Engineer: Which surface of the target does the binder cover?

Analyst: The target is a helix-turn-helix transcriptional regulator from Eubacteriales. The binder, an antibody Fv, covers the end of one helix and the loop after it, plus a neighbouring acidic patch. All the structures and binding outcomes here are computed, not measured.

Engineer: The target sequence is: MDKMKVTAFVLQRISELRLQKGVSEKQMSREIGRSASYLSAMINNKSLPSLATLIEICDYLEVTLEEFFSADYENPVRVNRLVAQARRLTDEELDMLTHLAEHMNRLKEE

The starting design is: VH: EVQLLESGGGLVQPGGSLRLTCATSGFTISKYAMSWVRQAPGKGLEWVSSYSRLKSRTYYADSVKGRFTISRDNSKSTLSLHMNSLRAEDSALYFCAKENWNTSPFYDSVSWGQGTLVTVSS VL: DIQMTQSPSTLSASVGDRVTITCRASQSIEEILAWYQQKPGKAPKLLIYTASNLASGVPSRFSGSGSGTEFTLTISSLQPDDFATYYCQHRNDHKLTFGQGTKVEIK

The predicted pose of the binder on its target:
């Protein structure tokens, strides 16, 4: 796994959720018990927080760790329905669906 | 289908009390932040109170703090607003709203009820 | 506290007109602003979230722009269904703040 991509994702997610909550970086830094510059320093230094710190951040932002990492989940009802159907499929059928999904994702990258 | 139905409004004297109820269906009430927003006749929208999805925290506008209490009953899928020490300026149509403040991809899935009218007059 | 001020308070327009409504915040709110439409006797309806994103099912004649302290809602060609009151709304943590509203009336 690319550490730089993971760090970029985590910092982007934190910024997105902070904006959704409607709080400044200084306010959030203080409210999670850190210096006022904590978030800006973390973002500028491209630092990955420890798991313990990420748990504190998620608690403050009122999201679970699962929700934090599922940022690409655009259609939860339809995705859940797809999963429910997929549970009844054979391994061959799952492989076919996986290949179709991979193909559709490649088309988006064009 | 998401539905929110407010009830419990009515005419009350100053200093009186009312309990508003928002009956919900079509979603799991504990997964979403819930809010009360009011609108005085001919006036704009005013936020009253919110109930968070995680940790069951409650929030109030300064104008109602100490007088109103928001609560949620997950088993009945209801949100309630207990209003005490009512004043003339609390007269309004009270809306219940399901808000989408979590990381759900549907920022635009905010839903409102039709409102219940509270009139405080001598 | 952050205050939201809309202008104009009332706007008279004809079908087909381009209509622009402004919302100003007392301090920077980045892009954390929504627009609502409300017709008499009805609940508010979300039009725009995060300053510029069109809500599901909302006609493309509606658009939003702005960041920081100044925001606009634009209706490119006013339709009869668009005569209503419009509110901007900001969220700070769990506190919601609404503008005072802009009533769009038939000329």
């Amino acid at each position: 796994m690319d550490k730089m991509k993971v760090t970029a994702f985590v910092l982007q997610r934190i910024s997105e959720l902070r904006l959704q909550k409607g709080v400044s970086e200084k306010q959030m830094s203080r409210e999670i018990g850190r210096s006022a510059s904590y978030l800006s320093a973390m973002i500028n230094n491209k630092s990955l927080p420890s798991l313990a710190t990420l748990i504190e951040i998620c608690d403050y932002l009122e999201v679970t760790l699962e929700e934090f990492f599922s940022a690409d989940y655009e259609n939860p009802v339809r995705v859940n329905r797809l999963v429910a159907q997929a549970r009844r499929l054979t391994d061959e059928e799952l492989d076919m669906l996986t290949h179709l999904a991979e193909h559709m994702n490649r088309l988006k990258e064009e | 289908e998401v539905q929110l139905l407010e009830s419990g409004g009515g005419l009350v004297q100053p200093g009186g009390s009312l309990r508003l109820t928002c009956a919900t269906s079509g979603f799991t009430i504990s997964k979403y932040a819930m809010s009360w927003v009011r609108q005085a006749p001919g006036k704009g929208l005013e936020w009253v109170s919110s109930y968070s999805r995680l940790k069951s925290r409650t929030y109030y506008a300064d104008s109602v703090k100490g007088r109103f209490t928001i609560s949620r009953d997950n088993s009945k899928s209801t949100l309630s607003l207990h209003m005490n020490s009512l004043r003339a300026e609390d007269s309004a149509l009270y809306f219940c709203a399901k808000e989408n403040w979590n990381t759900s991809p549907f920022y635009d899935s905010v839903s409102w009820g039709q409102g219940t009218l509270v009139t405080v007059s001598s | 506290d952050i205050q939201m001020t809309q202008s104009p308070s009332t706007l008279s327009a004809s079908v087909g007109d381009r209509v622009t409504i402004t919302c100003r915040a007392s301090q920077s709110i980045e892009e954390i602003l929504a627009w609502y439409q409300q017709k008499p006797g009805k609940a508010p309806k979300l039009l725009i979230y995060t300053a510029s994103n069109l809500a599901s099912g909302v006609p493309s004649r509606f658009s939003g722009s702005g960041s920081g302290t100044e925001f606009t809602l634009t209706i490119s060609s006013l339709q009869p269904d668009d005569f209503a009151t419009y509110y901007c709304q900001h969220r700070n943590d769990h506190k919601l703040t609404f503008g005072q509203g802009t009533k769009v009336e038939i000329k």

Numbering runs sequentially along each chain. What touches what?

Analyst: On the acidic patch, heavy Lys55 and Arg53 form salt bridges with target Asp59 and Glu67. Heavy Thr103 and Tyr107 rest on the helix. Light Glu30 pairs with target Arg18, light Ile32 lies against target Leu19 and Gly22, and light Asp93 binds target Lys21.

Engineer: How does the mutant heavy T103L + heavy Y107T + light I32F fare?

Analyst: Predicted binding is weaker. Heavy Thr103 starts against target Arg13 and Leu17, heavy Tyr107 against Gln20, and light Ile32 against Leu19 and Gly22. The mutant cannot be placed reliably, so its contacts are unknown, and no single substitution can be blamed.

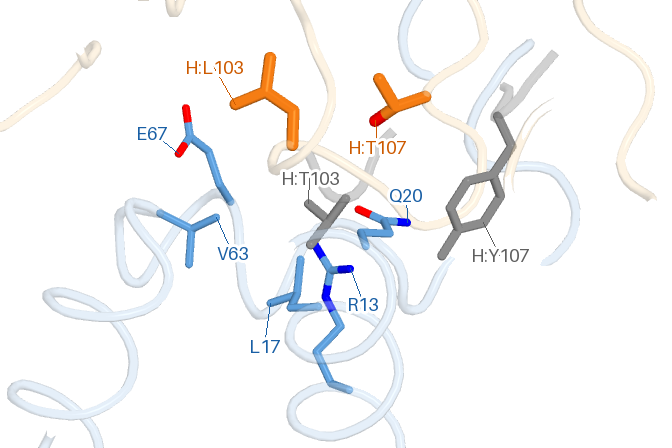
Heavy T103L and Y107T near target Arg13, Leu17 and Gln20, with old side chains gray, new ones orange and target residues blue. In every panel, a dashed line is a polar contact in that particular model; only those that persist from model to model count as bonds in the text.

Engineer: And heavy T103N + light E30D + light R91D?

Analyst: The calculation strongly disfavors it, and gives no dependable pose. The shorter light Asp30 may not reach target Arg18, and heavy Asn103 is a polar partner for target Leu17. Light Arg91, which only grazes target residues 20 to 22, also has its charge reversed.

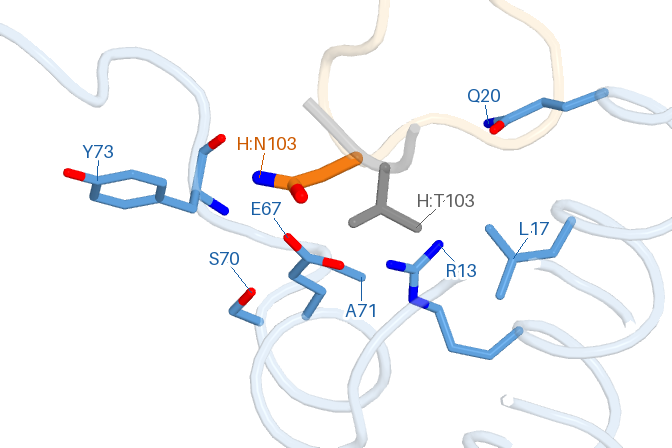
Heavy T103N laid onto the earlier pose, near target Arg13, Leu17 and Gln20.

Engineer: What about heavy N102G + heavy Y107E + light D93N?

Analyst: This is expected to be a stronger binder, and becomes the best design so far. Heavy Asn102 only brushes target Gln20, whereas Gly102 hydrogen-bonds to it through the backbone. Heavy Glu107 gives up the tyrosine's packing on Gln20. Light Asn93 keeps the backbone bond to target Lys21 and trades the salt bridge for a hydrogen bond. It also removes a negative charge near target Glu62, which may relieve repulsion. The binder shifts, bringing heavy Trp101 onto Glu62 and taking heavy Pro105 off target Tyr73. The three substitutions share the credit.

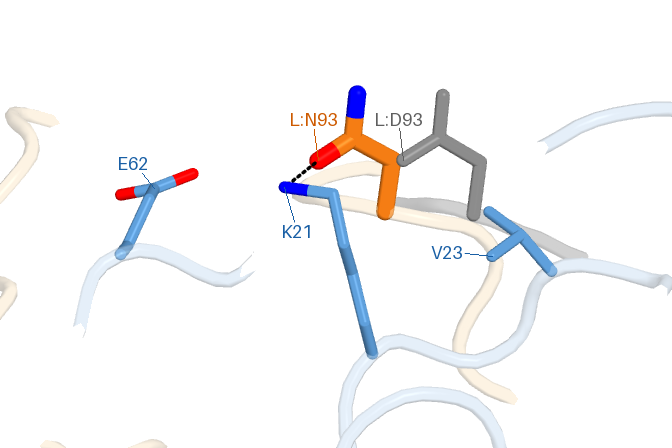
Light D93N with target Lys21, Val23 and Glu62.

Engineer: With those kept, what does heavy S52I + light S56I + light N93Y do?

Analyst: It is predicted to be very damaging. Heavy Ser52 scarcely meets target Glu62 and light Ser56 has no lasting contact, but light Asn93 hydrogen-bonds to target Lys21. A bulky tyrosine may not fit there, though no trustworthy pose emerges to show it.

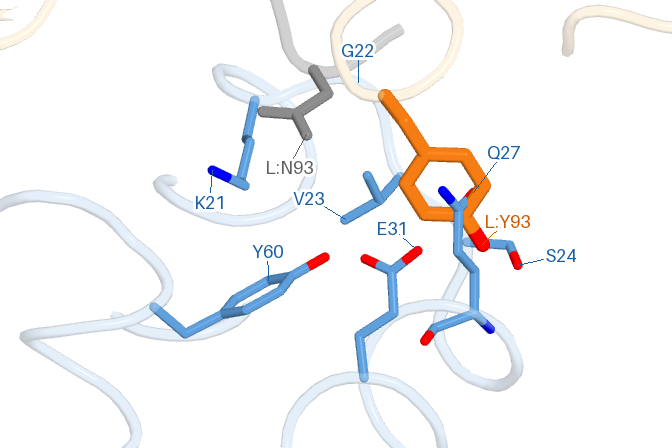
Light N93Y laid onto the earlier pose, near target Lys21, Glu31 and Tyr60.

Engineer: How about heavy T103L + light E31K + light I32H?

Analyst: Predicted binding is stronger, so these are carried forward too. Heavy Thr103, by now resting on target Glu67, becomes a leucine against Leu17 and Gln20, a plausible home for a hydrophobic side chain. Light His32 stays against target Gly22 and hydrogen-bonds to the backbone of Leu19 and Gln20, which isoleucine's side chain cannot do. Light Glu31 only skims target Leu19, and Lys31 makes no stable contact. The pose moves, and heavy Glu107 replaces Gly102 in bonding to Gln20. T103L also appears in the first mutant, so its companions or the background evidently matter.

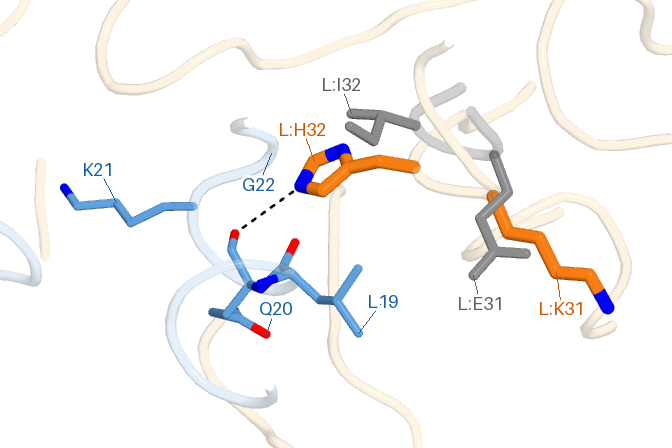
Light I32H and E31K near target Leu19, Gln20 and Gly22, with the old binder laid onto the new pose.

Engineer: What happens with heavy R57K alone?

Analyst: The calculation disfavors it. Heavy Arg57 forms a salt bridge with target Asp59, while lysine holds no steady contact, and the bond from heavy Glu107 to target Gln20 also goes. Charge alone seems insufficient: arginine's longer reach and forked tip probably matter.

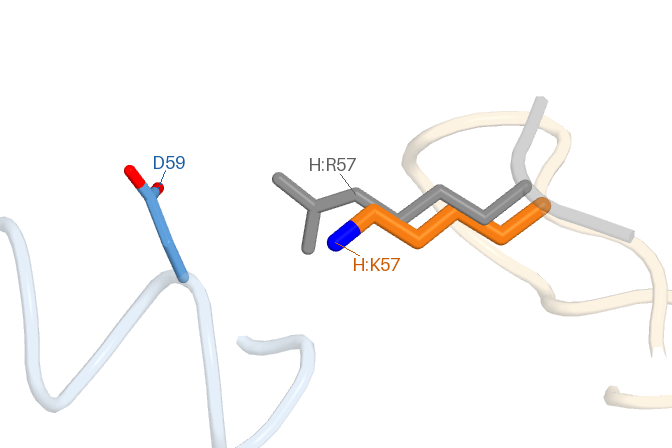
Heavy R57K with target Asp59.

Engineer: And heavy L54I + heavy S104T + light R91L?

Analyst: A much weaker binder is expected, with no convincing placement. In the best design so far, heavy Leu54 lies on target Glu62 and Val63, and heavy Ser104 has no regular partner. Light Arg91 now leans on target Lys21, despite their like charges, and hydrogen-bonds to the backbone of Gln20. Leucine cannot supply that bond, which is one possible cause.

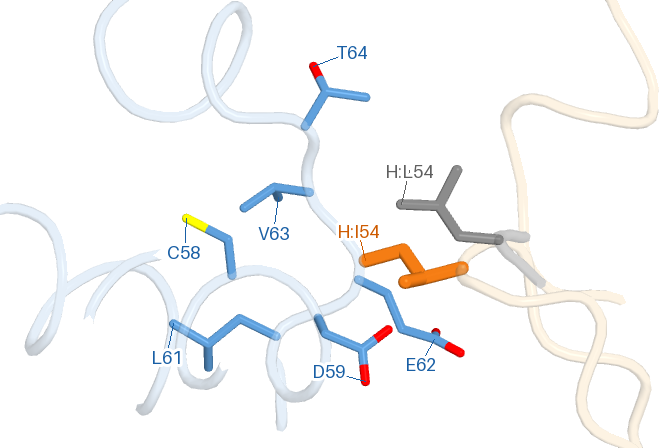
Heavy L54I laid onto the earlier pose, near target Glu62, Val63 and Thr64.

Engineer: What of heavy S109G?

Analyst: Predicted binding is weaker. Neither serine nor glycine touches the target consistently. Elsewhere, heavy Leu103 gains contact with target Glu67 and light Asn93 loses a hydrogen bond to target Tyr60. Glycine may loosen the loop, but the contacts give no clear explanation.

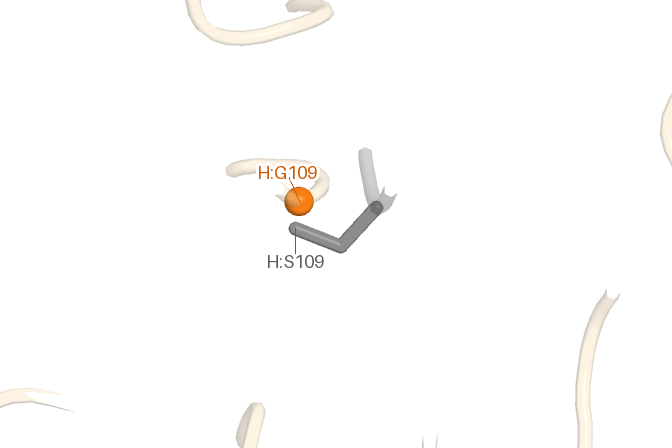
Heavy S109G, with no target residue close enough to draw.

Engineer: And heavy K55G?

Analyst: That substitution is predicted to be highly damaging. Heavy Lys55 lies against target Asp59 and forms a salt bridge with it. Glycine can do neither, and the binder no longer settles into a reliable pose. Because this is the only change, it suggests the lysine is an anchor.

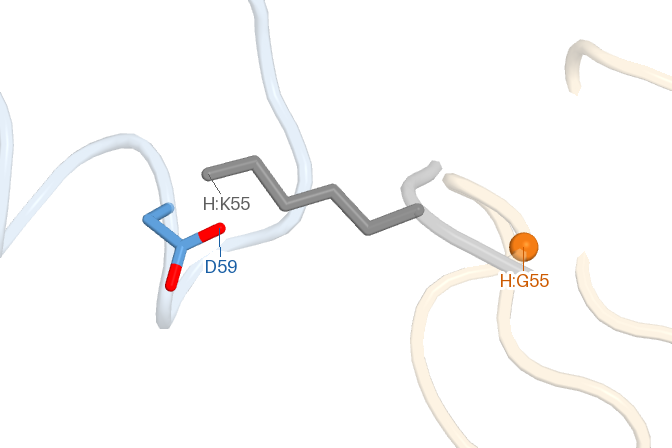
Heavy K55G laid onto the earlier pose, beside target Asp59.

Engineer: How does heavy E107T + light R91Q + light N93T come out?

Analyst: It is heavily disfavored by the calculation. Heavy Glu107 and light Arg91 both hydrogen-bond to target Gln20, and light Asn93 to target Lys21, Glu31 and Tyr60. The replacements are polar too, but their different shapes may miss those partners. The pose is too uncertain to tell.

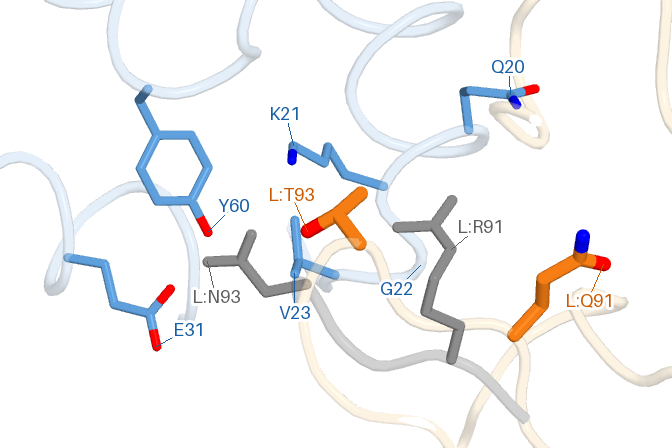
Light N93T and R91Q laid onto the earlier pose, near target Gln20, Lys21, Glu31 and Tyr60.

Engineer: What about heavy K55R + heavy L103T + light R91L?

Analyst: Predicted binding is far weaker, and the binder's position is unresolved. Heavy Arg55 keeps the charge that pairs with target Asp59 but alters its shape. Heavy Thr103 offers less surface to target Leu17 and Gln20, and light Leu91 cannot bond to the Gln20 backbone as arginine does. Any of these could contribute.

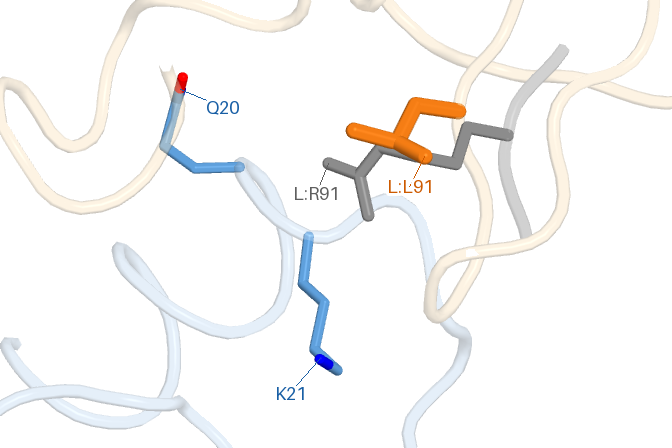
Light R91L with target Gln20 and Lys21.

Engineer: And heavy L103D by itself?

Analyst: This is expected to be a much weaker binder, again without a credible pose. Heavy Leu103 rests on target Leu17 and Gln20. Aspartate would put a short, charged group against that leucine and near target Glu16, so lost hydrophobic contact and repulsion are both plausible.

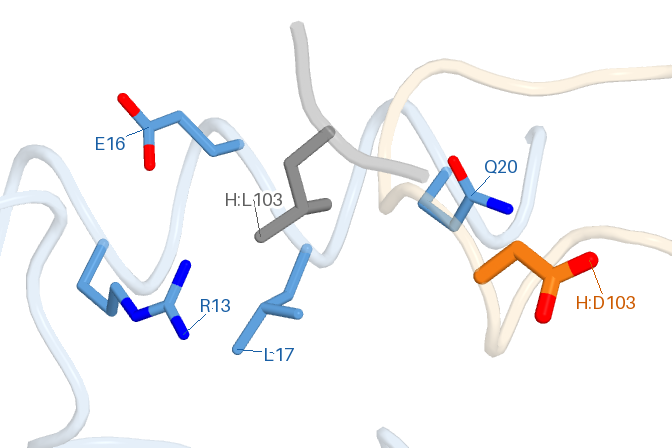
Heavy L103D laid onto the earlier pose, near target Arg13, Glu16, Leu17 and Gln20.

Engineer: What does heavy R53Y + light N92H + light H94N give?

Analyst: The combination is predicted to be severely damaging. Heavy Arg53 bonds to the backbone of target Glu62 and pairs with Glu67, a salt bridge tyrosine cannot make. Light Asn92 hydrogen-bonds to target Gly22 and Gln27, and light His94 sits against Glu62. The mutant has no well-defined pose, and the effects cannot be separated.

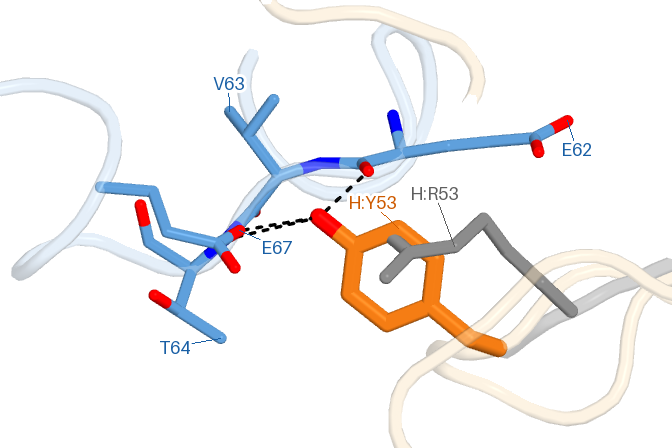
Heavy R53Y with target Glu62, Thr64 and Glu67.

Engineer: And heavy G26F + heavy L54Y + light H94R?

Analyst: The calculation strongly disfavors it and cannot place it with confidence. Heavy Gly26 has no steady target partner, while heavy Leu54 and light His94 both touch target Glu62. All three replacements are larger, so crowding or a distorted loop could be responsible.

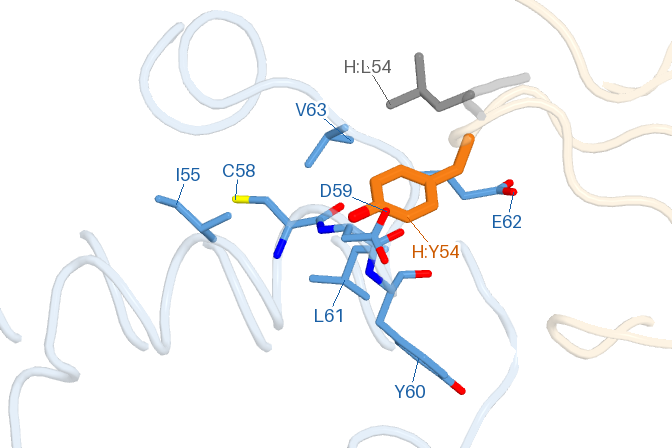
Heavy L54Y laid onto the earlier pose, near target Asp59, Glu62 and Val63.

Engineer: How about heavy L54P + heavy P105G + light R91K?

Analyst: Predicted binding is much weaker. Heavy Pro54 keeps the leucine's contacts with target Glu62 and Val63 and adds Thr64. Heavy Gly105 grazes target Gln20, where proline has no steady contact. Light Lys91 loses the arginine's bond to the Gln20 backbone. As the binder shifts, heavy Glu107 also lets go of Gln20, and light His90 of target Gly22. Heavy Arg57 and Tyr59 gain bonds to the acidic patch, but these apparently fail to compensate.

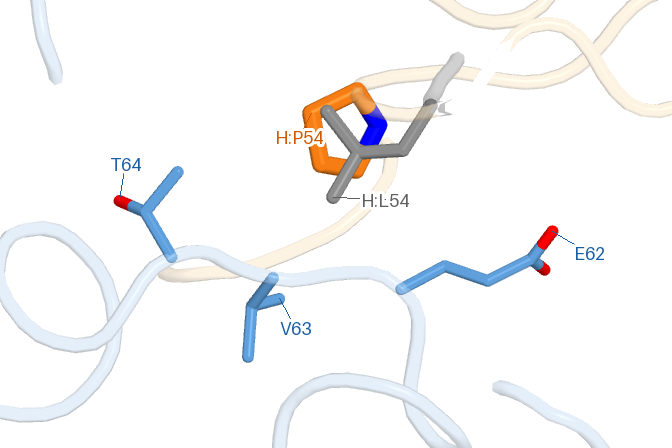
Heavy L54P near target Glu62, Val63 and Thr64, with the old binder laid onto the new pose.

Engineer: And heavy Y59I?

Analyst: It is predicted to be advantageous, and is kept. Neither side chain has a steady target contact, so the effect is probably indirect. Heavy Arg57 gains a bond to the backbone of target Asp59, heavy Gly102 regains its bond to target Gln20, and heavy Leu103 reaches target Glu16. Meanwhile, heavy Leu54 leaves target Glu62 and Val63, and light His90 loses its bond to target Gly22.

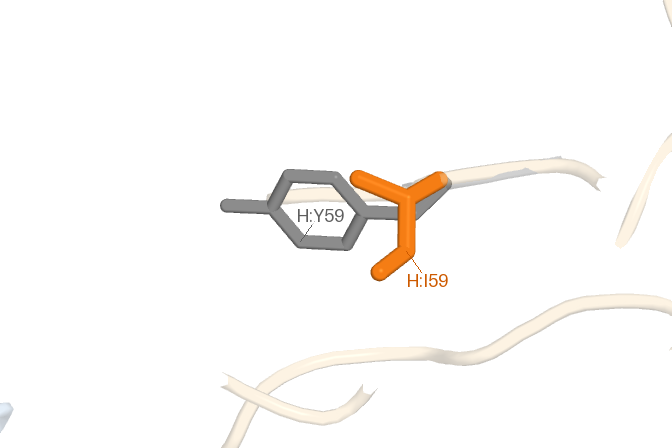
Heavy Y59I with the old binder laid onto the new pose, and no target residue close enough to draw.

Engineer: Which design is best overall?

Analyst: That one, with heavy Y59I + N102G + T103L + Y107E and light E31K + I32H + D93N. Its predicted binding is far stronger than the starting design's, and its interface is modelled with confidence.

Its sequence is: VH: EVQLLESGGGLVQPGGSLRLTCATSGFTISKYAMSWVRQAPGKGLEWVSSYSRLKSRTIYADSVKGRFTISRDNSKSTLSLHMNSLRAEDSALYFCAKENWGLSPFEDSVSWGQGTLVTVSS VL: DIQMTQSPSTLSASVGDRVTITCRASQSIEKHLAWYQQKPGKAPKLLIYTASNLASGVPSRFSGSGSGTEFTLTISSLQPDDFATYYCQHRNNHKLTFGQGTKVEIK

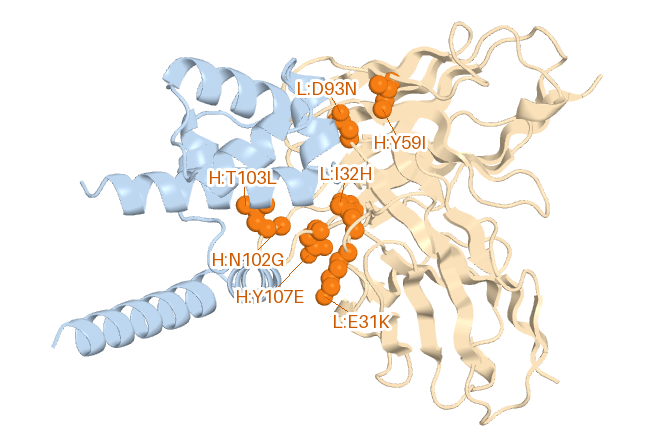
The final complex, with the target pale blue, the binder pale orange and side chains that differ from the start as orange spheres.

Engineer: So what does this target want from a binder?

Analyst: The predictions favor positive side chains on the acidic patch: heavy Lys55 and Arg57 for target Asp59, and heavy Arg53 for target Glu67. Along the helix they favor hydrophobic cover, with heavy Leu103 and Trp101 over target Leu17, Gln20 and Tyr73.

Around the helix end they favor hydrogen bonds. Target Gln20 bonds to the backbone of heavy Asn100, Gly102 and Glu107, while light His32, Arg91, Asn92 and Asn93 engage the target backbone from Leu19 to Gly22. Light Glu30 pairs with target Arg18. Support for these individual residues comes only from contacts and combined substitutions.

The clearest things to avoid, each disfavored on its own, are aspartate at heavy 103, glycine at heavy 55 or 109, and lysine at heavy 57. Every mutant replacing light Arg91 is also strongly disfavored, though always with other changes alongside.